# Shaping a helical minibinder against a STAS/SEC14 domain protein

The target was a STAS/SEC14 domain-containing protein from a Betaproteobacteria bacterium.

Target sequence: MRYKFTMIHDCLRAELVGRESVDETQEFIRAVAAQAQKTRCPRILVWVRRSRPIFKVEQYRISEYFKQLAANREVRVALLADSEEVRAAHEYIEVLARQQGANVRAFREEPPALEWLKAPVLQSQEKR

Starting binder, 93 residues: GLEEFLRLLEEMKEILDGEPSSEDIEDLKHRARVFRRPLRRGDPEDRIEYMKNAIDSIGRQLERYRRSGRSNPEVVRRIREILERMEEVLRAQ

This is the structural model for those sequences.
């Protein structure tokens, strides 16, 4: 597994390549959260490449991350994949995340994802 | 087991396809589609978790639809019956 962060169009772009395990998933999620905090960037684009689909939301403790995202409504996470299998998993994750109030959405292509990430926030009166 | 649960999700989708489109109907359709994926593509050892998540998620959305004031009571009853059958499948696992 390898990952890198870049800033593009005022979004934090997190590229993930070759993720296969629970430990790798948790490491990546922690790295994204740390980078988003350092940059104070509320617009996060995650591009998952050559990776296994994830359906094990409870075992990966991903629900804890959803709670953190829900506590900060300005933060948006867009999920991109390079395969139909991972995209299908992202749509499952999207349903579970949104059920907990997290602003997570799955996309097929980068331009619509960037457009959604950059859309105006109707209310900036977020409480912590 | 699994094949019956998947058949119940398909039956639910077919009932919802017969309804006029609305936000709540489209959300229910989406959930019926999405929860098939971990059951078919996820690890078999996690099947009980996937079934529990499907029942819980669809049940919450069905209750939202019921409370909307624009629900079709026949649809609510039929989907509730499917959820009960899905619970029976889960219990037999």
């Amino acid at each position: 597994m390898r990952y890198k962060f870049t800033m593009i169009h005022d979004c934090l772009r997190a590229e993930l390549v070759g993720r296969e395990s629970v430990d790798e998933t948790q490491e990546f999620i922690r790295a994204v959260a740390a980078q988003a905090q350092k940059t104070r960037c509320p617009r996060i684009l995650v591009w998952v490449r050559r990776s296994r689909p994830i359906f094990k939301v409870e075992q990966y403790r991903i629900s804890e991350y959803f709670k953190q995202l829900a506590a900060n409504r300005e933060v948006r996470v867009a999920l991109l994949a390079d395969s139909e299998e991972v995209r299908a998993a992202h749509e499952y994750i999207e349903v579970l995340a949104r059920q907990q109030g997290a602003n997570v959405r799955a996309f097929r292509e980068e331009p619509p994802a960037l457009e959604w990430l950059k859309a105006p926030v109707l209310q900036s009166q977020e409480k912590r | 087991g699994l094949e019956e649960f998947l058949r119940l999700l398909e039956e639910m989708k077919e009932i919802l396809d017969g309804e006029p489109s609305s936000e709540d109907i489209e959300d229910l359709k989406h959930r019926a589609r999405v929860f098939r994926r971990p059951l078919r593509r996820g690890d078999p050892e996690d099947r009980i978790e996937y079934m529990k998540n499907a029942i819980d998620s669809i049940g919450r959305q069905l209750e939202r639809y019921r409370r909307s004031g624009r629900s079709n009571p026949e649809v609510v009853r039929r989907i509730r019956e499917i959820l009960e059958r899905m619970e029976e499948v889960l219990r037999a696992q």

All structures and outcomes below were computed, and none was checked by experiment.

The starting design lay with its second and third helices against the target. From helix 2, Val34 and Phe35 met target Tyr92 and Val95, Pro38 touched target Phe55 and Tyr92, and Arg37 paired with target Glu91. From helix 3, Tyr50 rested on target Phe55, while Asn53 and Ser57 hydrogen-bonded to target Tyr92 and Gln99, respectively. The binder's Asp43, Glu45 and Asp46 formed salt bridges with Lys56 in a target loop.

Each mutant was made from, and compared with, the best design so far, called the incumbent.

## p.His30Tyr and p.Arg64Glu

These replacements appeared beneficial to predicted binding. In helix 2, His30 had only grazed target Glu91, Glu94 and Val95. Tyr30 lay against Glu91 and Val95 and hydrogen-bonded to Glu94, suggesting that the longer aromatic side chain suited this partly polar surface. Position 64 made no steady contact in either form, although an indirect effect of its charge reversal could not be excluded. Both replacements were carried forward.

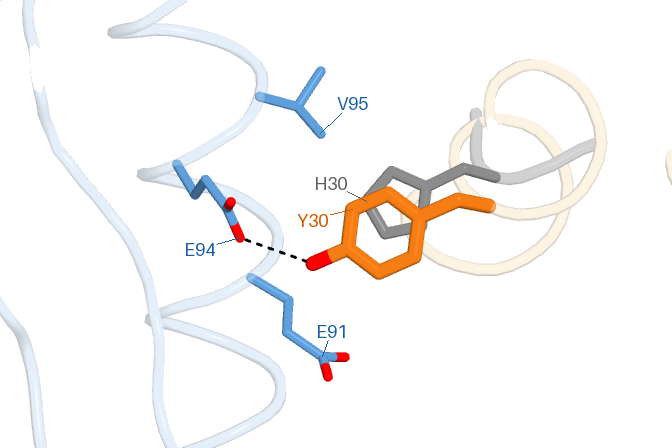
p.His30Tyr beside target Glu91, Glu94 and Val95, with the old side chain gray, the new one orange and target residues blue. Dashes in these pictures mark polar contacts in a single prediction; only those that persist from model to model count as bonds in the text.

## p.Glu45Tyr and p.Asn53Ser

Binding was modelled for this pair, which hurt it severely. In helix 3, Glu45 had paired with target Lys56, and Asn53 had hydrogen-bonded to target Tyr92 and touched Leu96. The mutant had no reliable pose, so the fate of those contacts was unknown.

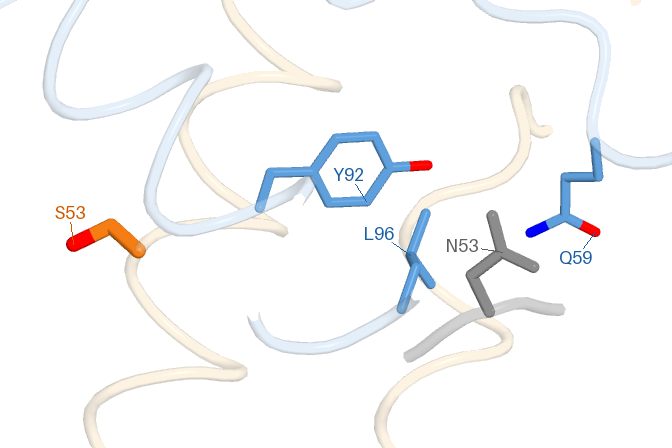
p.Asn53Ser laid onto the incumbent's pose, with target Gln59, Tyr92 and Leu96.

## p.Pro38Ala and p.Tyr50Met

Against the incumbent, this mutant was predicted to be stronger. Both positions touched target Phe55 and Tyr92 before and after, so a change of partners did not explain the gain. Alanine favors a helix more than proline does, and flexible methionine may have fitted the two rings better than tyrosine. The binder's Arg37 also regained a salt bridge to target Glu91 that had lapsed in the incumbent. Both replacements were kept.

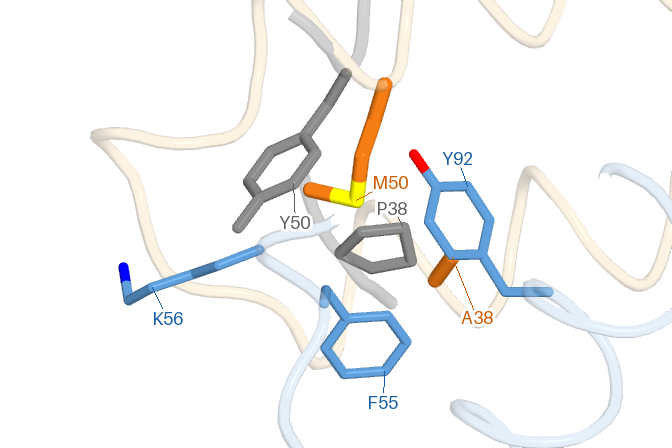
p.Tyr50Met and p.Pro38Ala with target Phe55, Lys56 and Tyr92.

## p.Glu45Asp and p.Asn53Ser

With these replacements, predicted binding appeared diminished. Asp45 kept the charge of glutamate but was shorter, and scarcely reached target Lys56. Ser53 retained the hydrogen bond to target Tyr92 but lost Leu96, and the binder's Phe35 and Arg60 lost contact with target Leu96 and Gln99, respectively. Shortening either side chain may have loosened the fit.

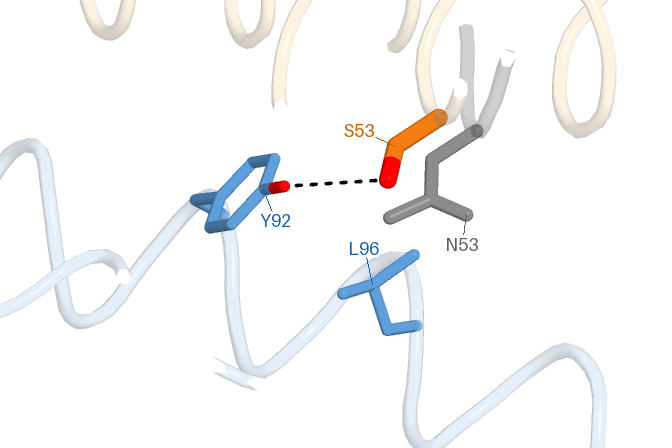
p.Asn53Ser with target Tyr92 and Leu96.

## p.Glu49Tyr and p.Ser57Ala

This pair left predicted binding essentially unchanged, and was not kept. Glu49 in helix 3 had hydrogen-bonded to the backbone of target Glu58 while lying near its like charge. Tyr49 still touched Glu58 but gave up both the bond and the repulsion, which may have cancelled. Ala57 lost serine's hydrogen bond to target Gln99, with no evident net cost.

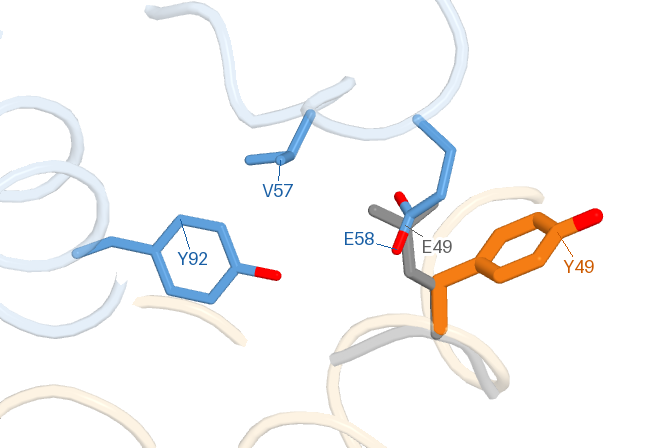
p.Glu49Tyr with target Val57, Glu58 and Tyr92.

## p.Tyr30Trp and p.Arg33Lys

This mutant was predicted to bind about as tightly as the incumbent, which stayed in place. Trp30 kept target Glu94 and Val95 and reached Arg98, but lacked tyrosine's hydrogen bond to Glu94, perhaps an even trade. Arg33 had only brushed target Glu91, and Lys33 made no steady contact.

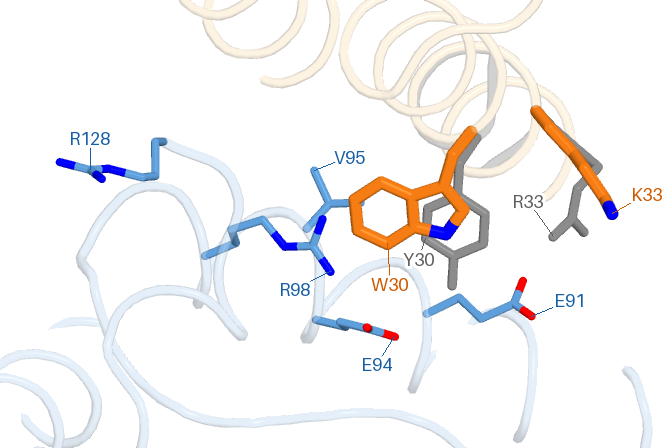
p.Tyr30Trp and p.Arg33Lys with target Glu91, Glu94, Val95, Arg98 and Arg128.

## p.Val34Met and p.Arg37Phe

These replacements appeared highly detrimental to predicted binding, and no dependable pose emerged. Val34 had nestled among target Glu91, Tyr92 and Val95, where methionine may have been too long. Arg37 had formed salt bridges with target Glu84 and Glu91 and a hydrogen bond to the Glu84 backbone, none of which a phenylalanine side chain could supply.

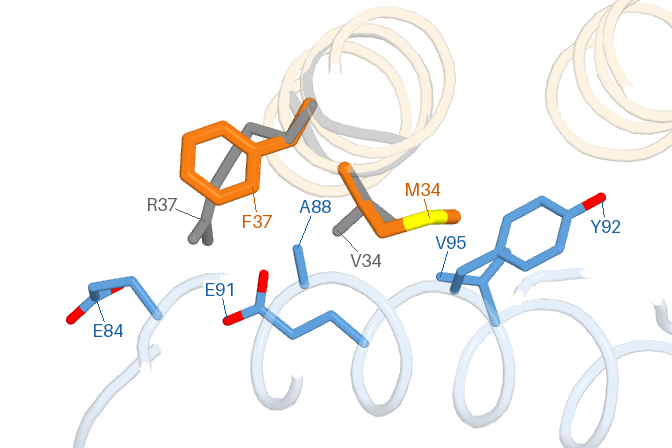
p.Val34Met and p.Arg37Phe laid onto the incumbent's pose, with target Glu84, Ala88, Glu91, Tyr92 and Val95.

## p.Arg31Trp and p.Phe35Leu

Binding was computed for this pair, which hurt it. Trp31 touched target Val95, as arginine had. Phe35 had spanned target Tyr92, Val95 and Leu96, whereas Leu35 reached only Tyr92, and the binder's Val34 lost its own contact with that ring. Poorer coverage of the hydrophobic patch was a plausible cause, though the replacements were not separated.

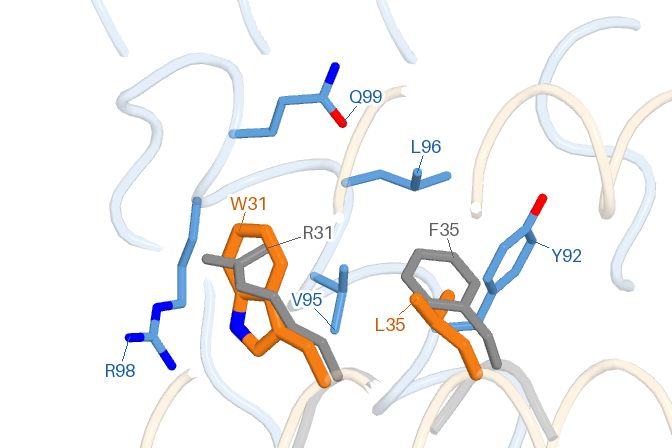
p.Phe35Leu and p.Arg31Trp with target Tyr92, Val95, Leu96, Arg98 and Gln99.

## p.Glu45Ser and p.Glu49Leu

Against the incumbent, this mutant was predicted to be roughly equivalent, and was set aside. Ser45 exchanged the salt bridge with target Lys56 for a hydrogen bond. Leu49 stayed against target Glu58, without the backbone bond or the repulsion. A charge at position 45 thus seemed dispensable, making its lost salt bridge an incomplete explanation for the Asp45 mutant.

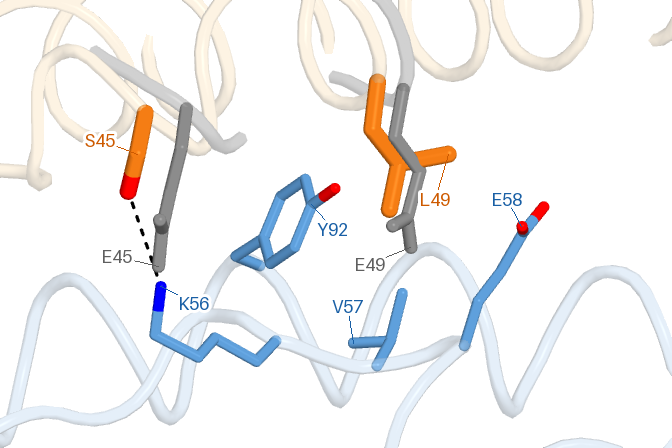
p.Glu49Leu and p.Glu45Ser with target Lys56, Val57, Glu58 and Tyr92.

## p.Glu49Lys and p.Asp56Tyr

With these replacements, predicted binding appeared greatly diminished. The binder adopted a different pose, in which position 49 left target Glu58, and its lysine touched target Glu91 and paired with Glu94. The binder's Asp56 had grazed target Gln99, whereas Tyr56 lay on target Glu84, Glu85 and Ala88. These contacts belonged to a poorer arrangement and did not add to the original interface.

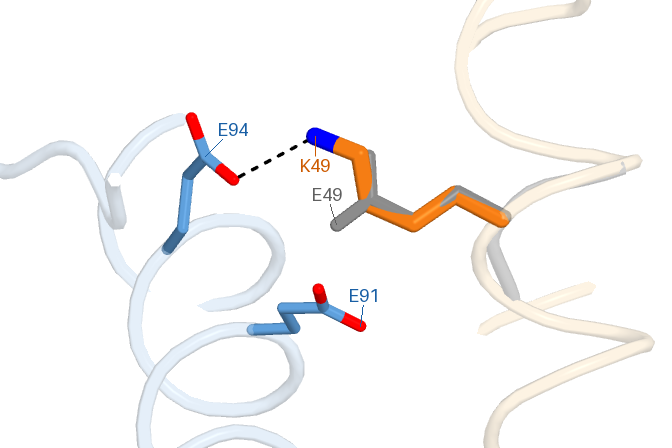
p.Glu49Lys with target Glu91 and Glu94, the old binder laid onto the new pose.

## p.Val34His and p.Arg41His

This pair sharply weakened predicted binding, leaving no trustworthy pose. Histidine put a larger, polar ring where Val34 had met target Glu91, Tyr92 and Val95. Arg41 in helix 2 had touched target Phe55 and paired with Glu85, a role that a shorter, mostly neutral histidine was unlikely to fill.

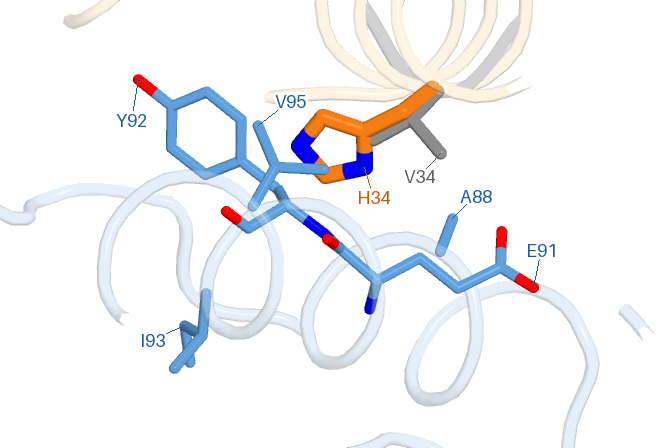
p.Val34His laid onto the incumbent's pose, with target Ala88, Glu91, Tyr92, Ile93 and Val95.

## p.Ala38Asp and p.Glu49Arg

This mutant was predicted to bind far less tightly than the incumbent, and could not be placed reliably. Ala38 had sat against target Phe55 and Tyr92, where burying a carboxylate would probably be costly. Arginine in place of Glu49 might have complemented target Glu58, but no such benefit was evident.

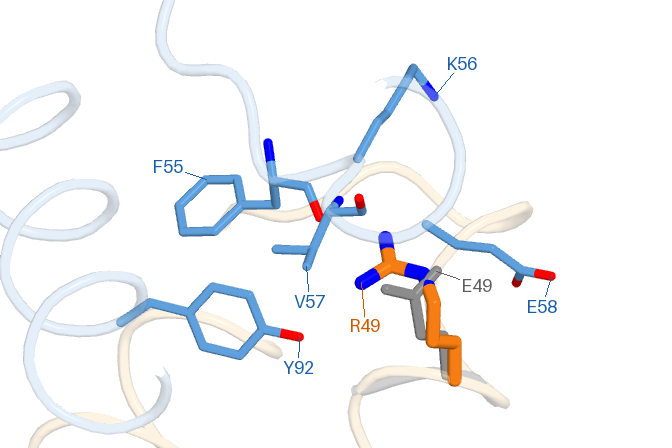
p.Glu49Arg laid onto the incumbent's pose, with target Phe55, Lys56, Val57, Glu58 and Tyr92.

## p.Phe35Ala and p.Asp46Lys

These replacements appeared very detrimental to predicted binding, and the pose became uncertain. Alanine removed the ring that had covered target Tyr92, Val95 and Leu96. In helix 3, lysine put a like charge where Asp46 had paired with target Lys56. Either change might have sufficed.

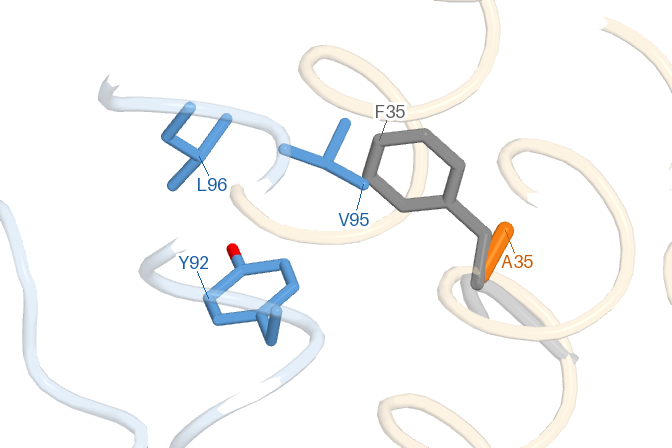
p.Phe35Ala laid onto the incumbent's pose, with target Tyr92, Val95 and Leu96.

## p.Ala38Lys and p.Gly42Ala

Binding was modelled for this pair, which hurt it badly, and no credible pose was found. Lysine brought length and charge to alanine's place against target Phe55 and Tyr92. Gly42 had hardly touched target Phe55, but its flexibility may have mattered to the binder's loop.

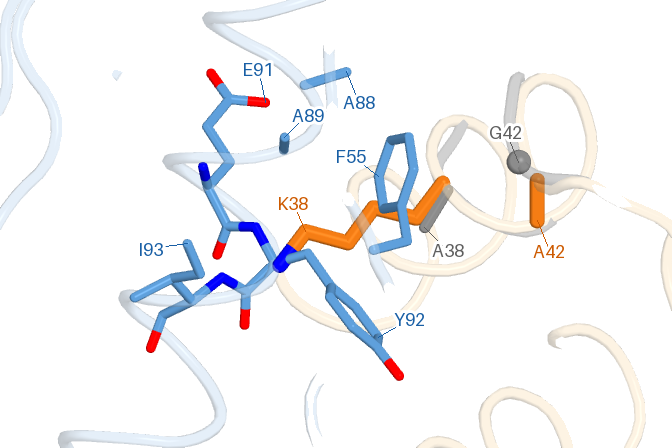
p.Ala38Lys and p.Gly42Ala laid onto the incumbent's pose, with target Phe55, Ala88, Ala89, Glu91, Tyr92 and Ile93.

## p.Arg41Tyr and p.Ser57Ala

Against the incumbent, this mutant was predicted to be stronger. Tyr41 gave up arginine's salt bridge with target Glu85 but spread across target Phe55, Glu84, Glu85 and Ala88. Ala57 again lost the hydrogen bond to target Gln99. Since it had brought no net gain alongside Tyr49, the broad contact of the Tyr41 ring was the likelier cause, though it was not tested alone. Both replacements were carried forward.

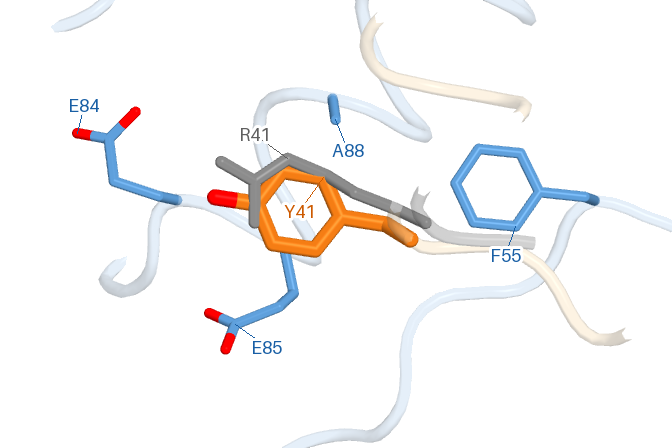
p.Arg41Tyr with target Phe55, Glu84, Glu85 and Ala88.

## p.Val34Trp and p.Ala38Tyr

With these replacements, predicted binding appeared drastically diminished, and no convincing pose remained. Val34 and Ala38, one helical turn apart, had both touched target Tyr92. Two large rings there probably left no room for helix 2 to approach the target.

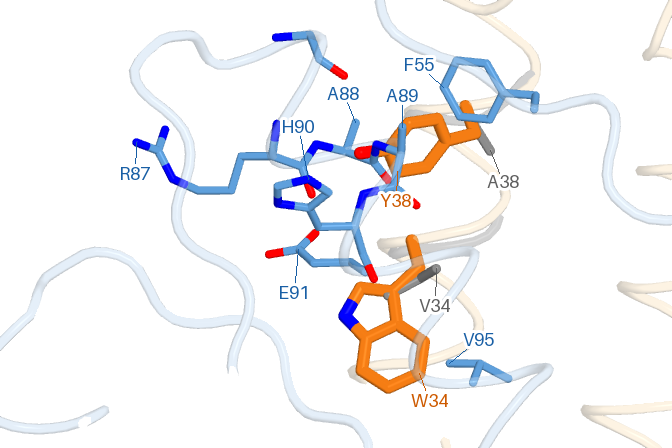
p.Val34Trp and p.Ala38Tyr laid onto the incumbent's pose, with target Phe55, Glu85, Arg87, Ala88, Ala89, His90, Glu91 and Val95.

## p.Glu49Tyr and p.Glu64Lys

This pair left predicted binding about the same, and was not kept. Glu49 had hydrogen-bonded to the backbone of target Val57 and Glu58, whereas Tyr49 only skimmed target Glu58 and Tyr92. Glu64 had grazed target Arg128, and Lys64 made no steady contact. Both positions seemed peripheral.

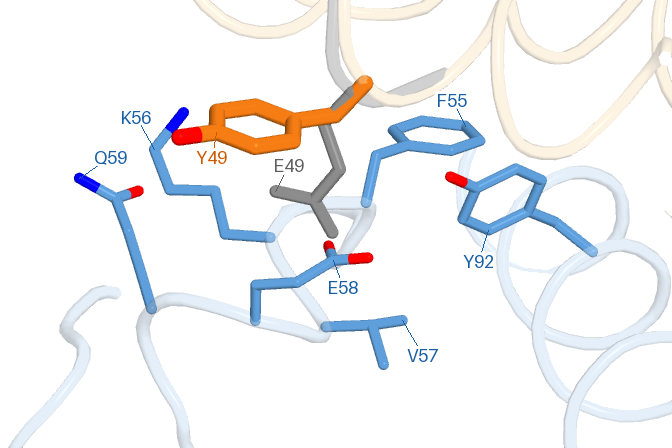
p.Glu49Tyr with target Phe55, Lys56, Val57, Glu58, Gln59 and Tyr92.

## The final design

The best design carried p.His30Tyr, p.Pro38Ala, p.Arg41Tyr, p.Tyr50Met, p.Ser57Ala and p.Arg64Glu. It was predicted to bind far better than the starting design, with a confidently modelled interface.

Final binder: GLEEFLRLLEEMKEILDGEPSSEDIEDLKYRARVFRRALRYGDPEDRIEMMKNAIDAIGRQLEEYRRSGRSNPEVVRRIREILERMEEVLRAQ

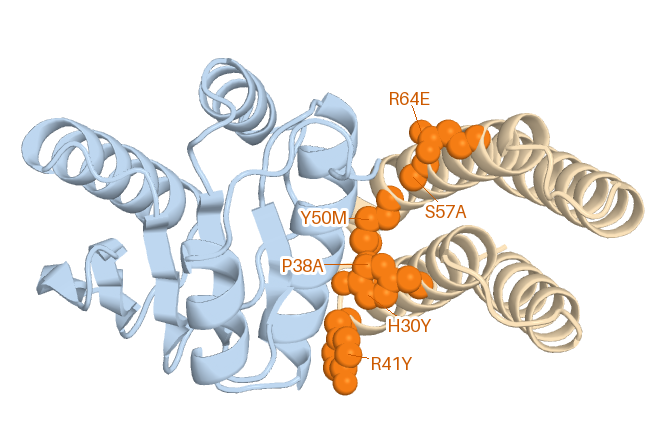
The final complex, with the target pale blue, the binder pale orange and side chains that differ from the start as orange spheres.

## What the target wants from a binder

The predictions favored close hydrophobic packing on target Phe55, Tyr92 and Val95. On the binder, this meant small side chains at 34 and 38 (valine and alanine), phenylalanine at 35 and methionine at 50. On either side, tyrosines at 30 and 41 covered partly acidic stretches of the target.

Among polar contacts, the predictions favored keeping binder Arg37 against target Glu84 and Glu91, Asp46 against target Lys56, and Asn53 against target Tyr92 and Leu96. Binder positions 33, 45, 49, 57 and 64 tolerated some substitution.

The predictions disfavored mutants with bulkier or charged residues at 34 or 38, smaller ones at 35 or 53, or a positive charge at 46 or 49. Because every replacement came with a partner, these preferences remained inferences about the individual positions.